An exposed tryptophan on a β-strand is the most distinctive residue of this site, with a proline, several glycines and some basic side chains nearby. The target is a YopX protein domain-containing protein from a Phycisphaerae bacterium (possibly just one domain of it), and the binder is a 125-residue nanobody. Every structure and outcome here is a computer's prediction of the interface, and none is a bench measurement.

Target sequence: MARKDDQRIRQDRVETDPRFPSGPWKGFWLQRLYRGRQWMRGLWLRFVDGQVEGGGSDCVGPFTFKGRYDLKTGQCLMTKQYLGGHLVQYDGVNQDDGLWLWGVWSIREQDSGGFHLWPHGVEDPTLKKKHAEVEAPREEAVGVASTAGADV

Starting nanobody: QVQLQESGGGLVQAGGSLRLSCAASGRTSSIYEMGWFRKAPGKEREFVAAINLRFDFIYYADSVKGRFAFSRDNAKNTVYLQMNSLKPEDTAVYYCVALLDDDHIADVDEDDLYWGQGTQVTVSS

Numbering runs straight along each chain, without an antibody scheme. At the start, the nanobody's CDR2 lays F55 and F57 against that tryptophan, target W44, and Y59 against target P24. In CDR3, D102 forms a salt bridge with target R41 and a hydrogen bond to target S57. Binder H104 sits against target P24, G42 and L43, hydrogen bonding to the backbone of the latter two. Binder A106 and D107 meet target H120, and D107 also reaches target K26.

Each mutant is one swap in the nanobody, compared with the template, meaning the best design so far.

## Mutant 1: D102→S

A note on D102→S: predicted binding stays about where it was. The CDR3 aspartate pairs with target R41 and hydrogen bonds to target S57, whereas the shorter, uncharged serine only grazes them and G42. The nanobody repositions, bringing its F57 against target G23 and P24. Either the salt bridge is worth little or the new packing makes up for it. The template is unchanged.

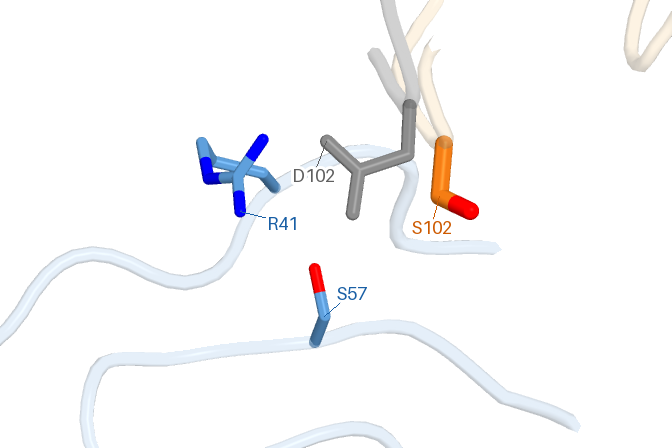
D102→S beside target R41 and S57, with the old side chain in gray, the new one in orange and target residues in blue. These views use one predicted model apiece and draw its polar contacts as dashes; the text goes by what most predictions agree on, which may be fewer bonds.

## Mutant 2: F57→K

If I had to sum up the prediction for F57→K, it'd be "much worse". The CDR2 phenylalanine rests against target W44, and with lysine the complex has no reliable placement. A flexible, charged chain is probably a poor substitute for a flat ring next to tryptophan. F57 stays.

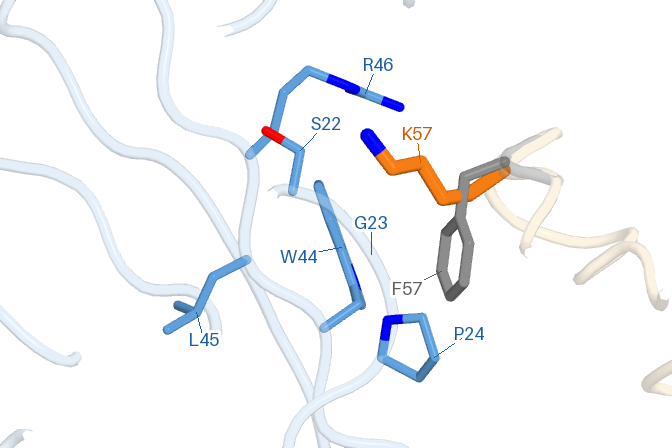
F57→K laid onto the earlier design's pose, with target G23, P24, W44 and R46 among the residues drawn.

## Mutant 3: D56→A

With D56→A, predicted binding weakens. This CDR2 aspartate only brushes target I9 and R46, yet the alanine mutant cannot be placed with confidence. The contacts don't explain the loss, and the template keeps D56.

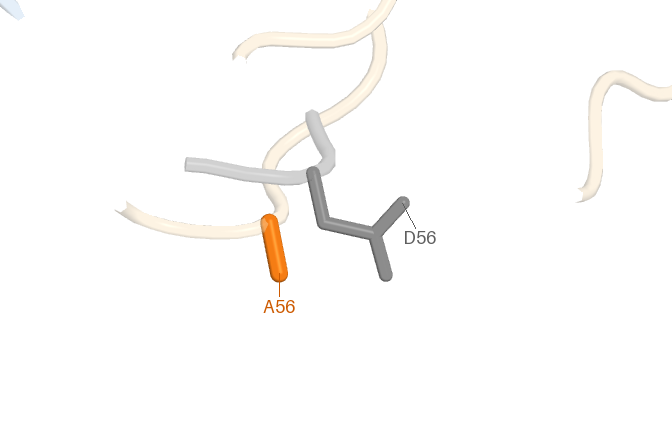
D56→A, with no target residue close enough to be drawn.

## Mutant 4: D56→F

Next is D56→F, and the computed verdict is a large loss. Replacing that lightly touching aspartate with a ring again leaves the binding mode uncertain. Since small and large nonpolar residues both do worse, my guess is that aspartate helps shape the loop or offers a useful negative charge near target R46. D56 is retained.

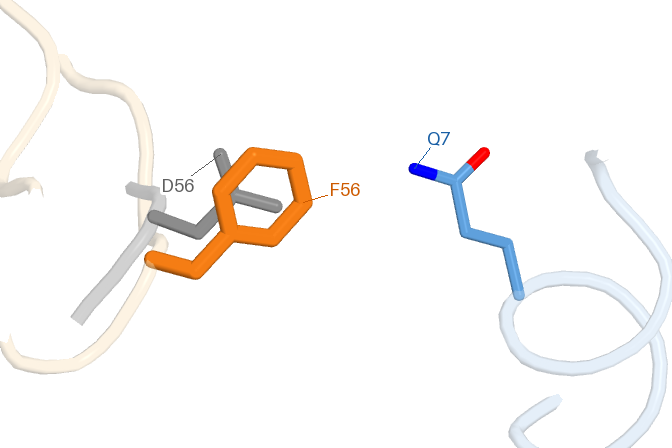
D56→F, shown with target Q7.

## Mutant 5: D102→L

Against this target, D102→L makes for an essentially unchanged binder in the prediction. Like serine, leucine gives up the bonds to target R41 and S57 and hardly reaches the surface. In the adjusted complex, binder F57 gains target G23 and P24 and binder D103 leans on R41, while binder H104 loses its hydrogen bond to the G42 backbone. Position 102 seems tolerant, perhaps because other contacts compensate. The template remains the starting design.

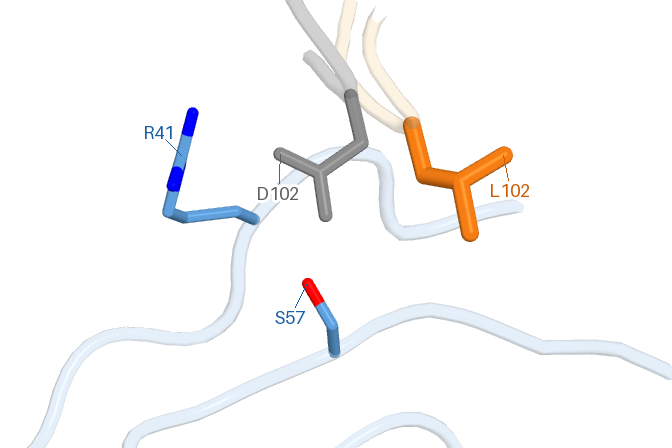
D102→L next to target R41 and S57.

## Mutant 6: D103→E

As for D103→E, predicted binding goes up. The CDR3 aspartate only skims target R41 and G42, while glutamate, one methylene longer, lies against R41. The charge is the same, so extra reach is the likely benefit, though the modelled contact is packing and not a salt bridge. The nanobody also moves: its F57 picks up target G23, and its D107 stops packing against target H120. This mutant becomes the template.

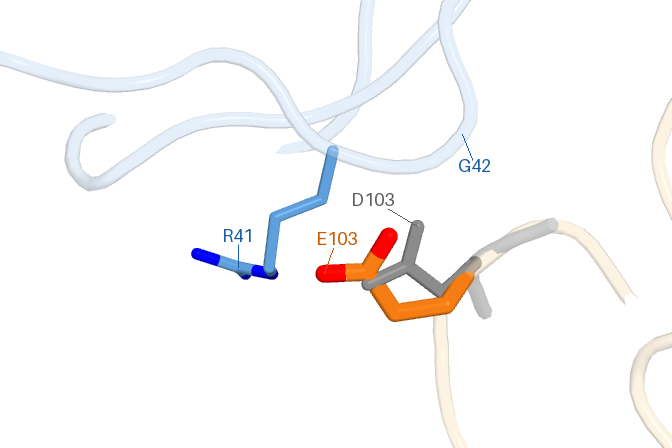
D103→E alongside target R41 and G42.

## Mutant 7: F55→T

Summing up F55→T, the forecast is far worse. In the template, this CDR2 ring covers target W44, G55 and G56. With threonine there is no trustworthy pose. Glycines leave a strand's backbone open for a flat ring to lie on, and a small polar side chain presumably cannot cover that surface. F55 stays.

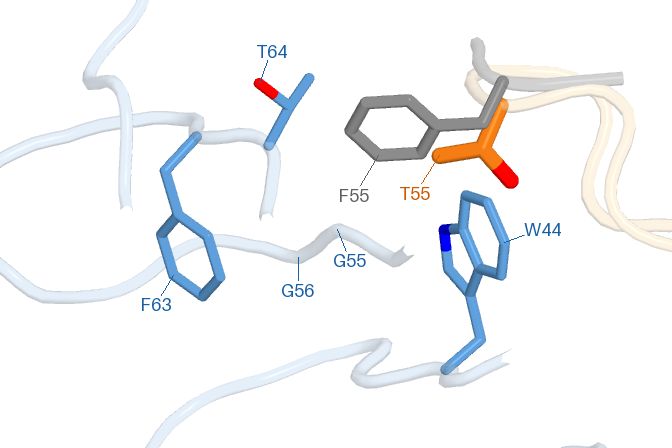
F55→T, with target W44, G55, G56, F63 and T64.

## Mutant 8: A106→I

With A106→I, predicted binding improves greatly. The template's CDR3 alanine makes only glancing contact with target H120, whereas isoleucine nestles against both H120 and P24. Its branched hydrocarbon plausibly fills space between those rings that a methyl group leaves empty. The nanobody resettles, and its D107 gains a salt bridge to target K26, which may add to the effect. The template now carries E103 and I106.

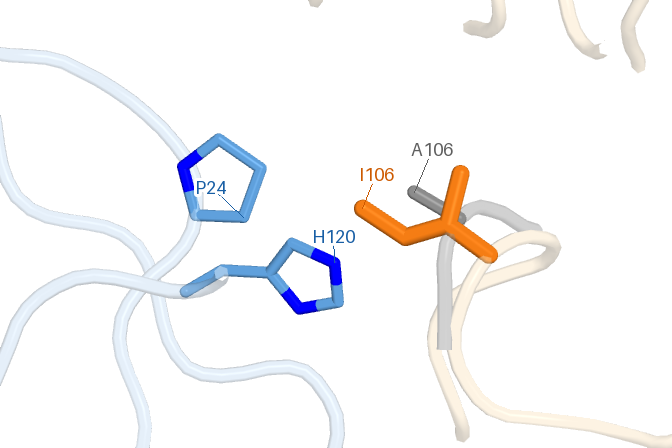
A106→I near target P24 and H120.

## Mutant 9: F57→W

For F57→W, the modelled verdict is a heavy loss. Phenylalanine now fits against target G23, P24 and W44. Tryptophan keeps W44 but trades the others for target G54, and the nanobody is displaced. Binder R54 leaves target P62, binder F55 leaves target G56, and H104 loses its bond to the G42 backbone. Being aromatic is apparently not enough, and the bigger ring may not fit. The template keeps F57.

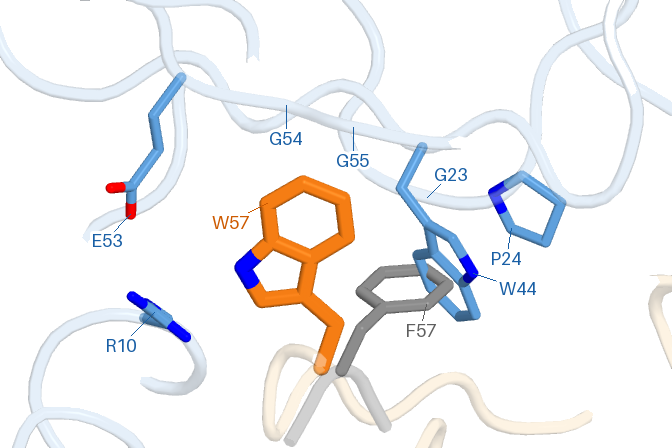
F57→W among target residues including G23, P24, W44 and G54.

## Mutant 10: F55→L

F55→L makes for a much worse predicted binder. In the current template, the phenylalanine spans target W44, G55, G56, F63 and T64, and with leucine no dependable arrangement emerges. Leucine is hydrophobic but has no broad, flat face, which suggests that shape matters on this patch. The swap is dropped.

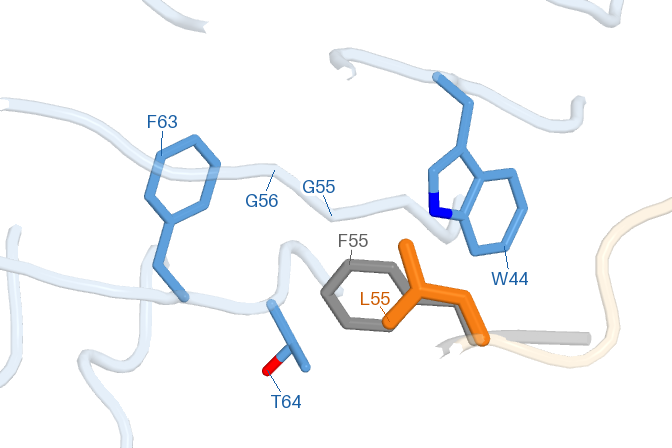
F55→L facing target W44, G55, G56, F63 and T64.

## Mutant 11: F57→L

A note on F57→L: expected binding falls sharply. Leucine still meets target W44 but loses the ring's contact with G23 and P24. As the complex rearranges, binder R54 comes off target P62, and binder D102 loses its hydrogen bond to target S57. Leucine looks too short to bridge this part of the site, so F57 stays.

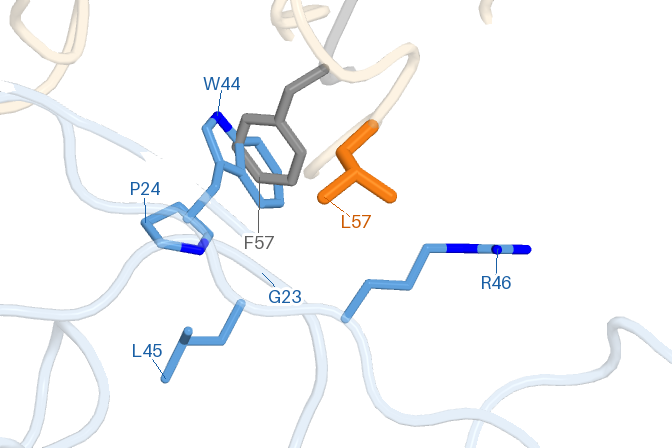
F57→L with nearby target residues including G23, P24 and W44.

## Mutant 12: F55→I

In two words, the prediction for F55→I is "far worse". Isoleucine holds on to target W44, and its backbone hydrogen bonds to target R46, but contact with G55, G56, F63 and T64 is gone. In the altered pose, binder F57 leaves W44 and gains target S22, and binder R54 loses P62. Together with threonine and leucine, this points to a need for the flat ring. The template is unchanged.

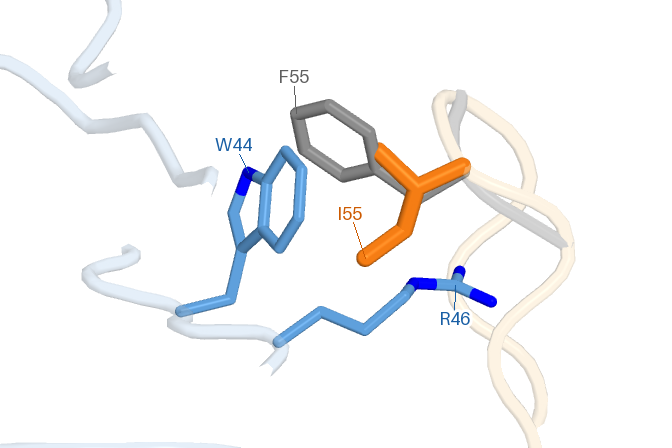
F55→I with the old binder laid onto the new pose, showing target W44 and R46.

## Mutant 13: F57→Q

With F57→Q, computed binding weakens badly. Glutamine touches target W44 but lets go of G23 and P24. The nanobody shifts, costing its H104 the hydrogen bond to target G42 and the packing against L43. Lysine, tryptophan, leucine and glutamine all fall well short, so the site seems to favor phenylalanine's particular size and shape. F57 is kept.

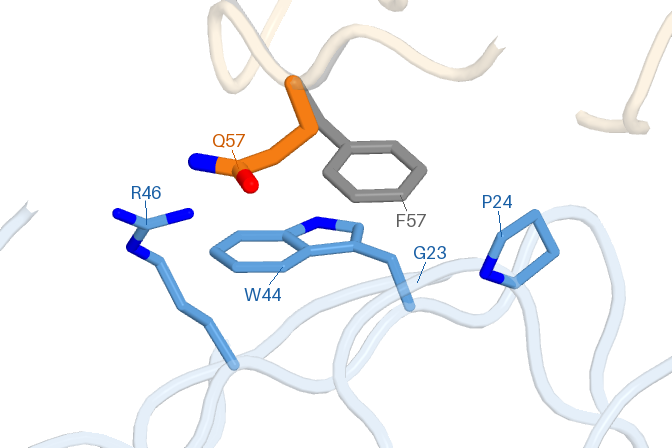
F57→Q beside target G23, P24, W44 and R46.

## Mutant 14: I106→E

On I106→E, the predicted verdict is a big loss. Glutamate keeps isoleucine's contact with target H120 but not with P24, whose nonpolar ring offers a carboxylate little. The binder moves, and although its D102 now presses against target S57, its F55 loses target G56, its F57 loses P24, and its H104 loses the bond to G42. I106 stays.

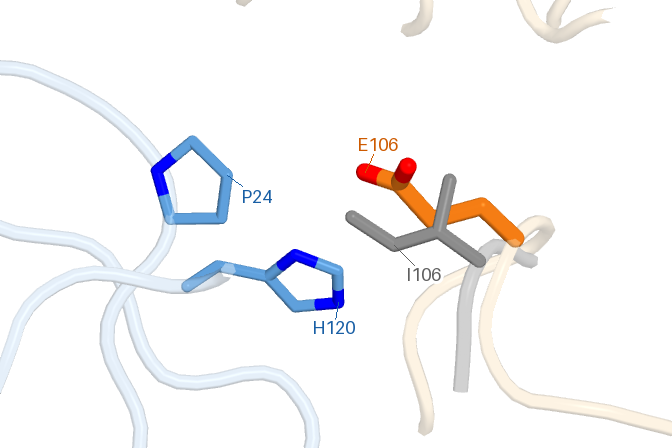
I106→E near target P24 and H120.

## Mutant 15: I106→T

Against the target, I106→T is expected to make a worse binder. Threonine is branched like isoleucine but smaller and polar. It loses target P24 and only grazes H120, and the salt bridge from binder D107 to target K26 disappears. This resembles the alanine version, suggesting that nonpolar bulk is what helps here. The template keeps I106.

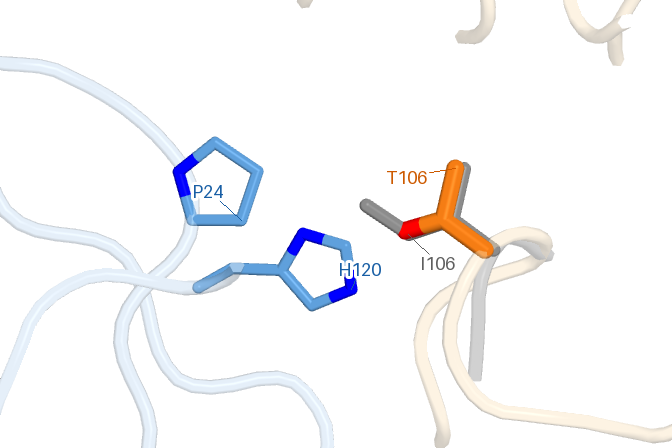
I106→T with target P24 and H120.

## What this target wants

The best design is mutant 8, which combines D103→E and A106→I. It is predicted to bind far better than the start, with a confidently modelled interface.

Final nanobody: QVQLQESGGGLVQAGGSLRLSCAASGRTSSIYEMGWFRKAPGKEREFVAAINLRFDFIYYADSVKGRFAFSRDNAKNTVYLQMNSLKPEDTAVYYCVALLDDEHIIDVDEDDLYWGQGTQVTVSS

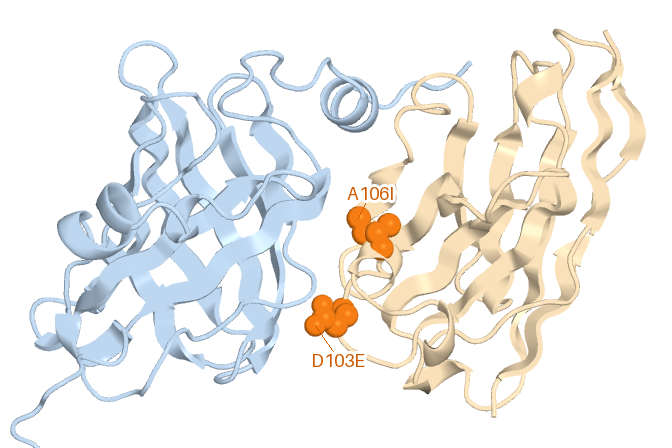
The whole final complex, with the target in pale blue, the binder in pale orange and the side chains that differ from the start as orange spheres.

In CDR2, the predictions favor phenylalanine at both 55 and 57, one ring covering target W44 and the glycine-rich strand surface, the other linking W44 to G23 and P24. They also favor aspartate at 56, despite its faint contacts.

In CDR3, they favor a bulky nonpolar residue, isoleucine, at 106 against target P24 and H120, and the longer glutamate at 103 against target R41. Position 102 accepts serine or leucine, at least in the starting design. Binder H104 bonds to the target's G42 and L43 backbone, D107 to K26 and H120, and R54 and Y59 rest on P62 and P24 respectively, but none of these four was swapped, so their worth is untested.

Going by the predictions, avoid non-aromatic replacements for either phenylalanine, tryptophan at 57, nonpolar residues at 56, and small or charged side chains at 106.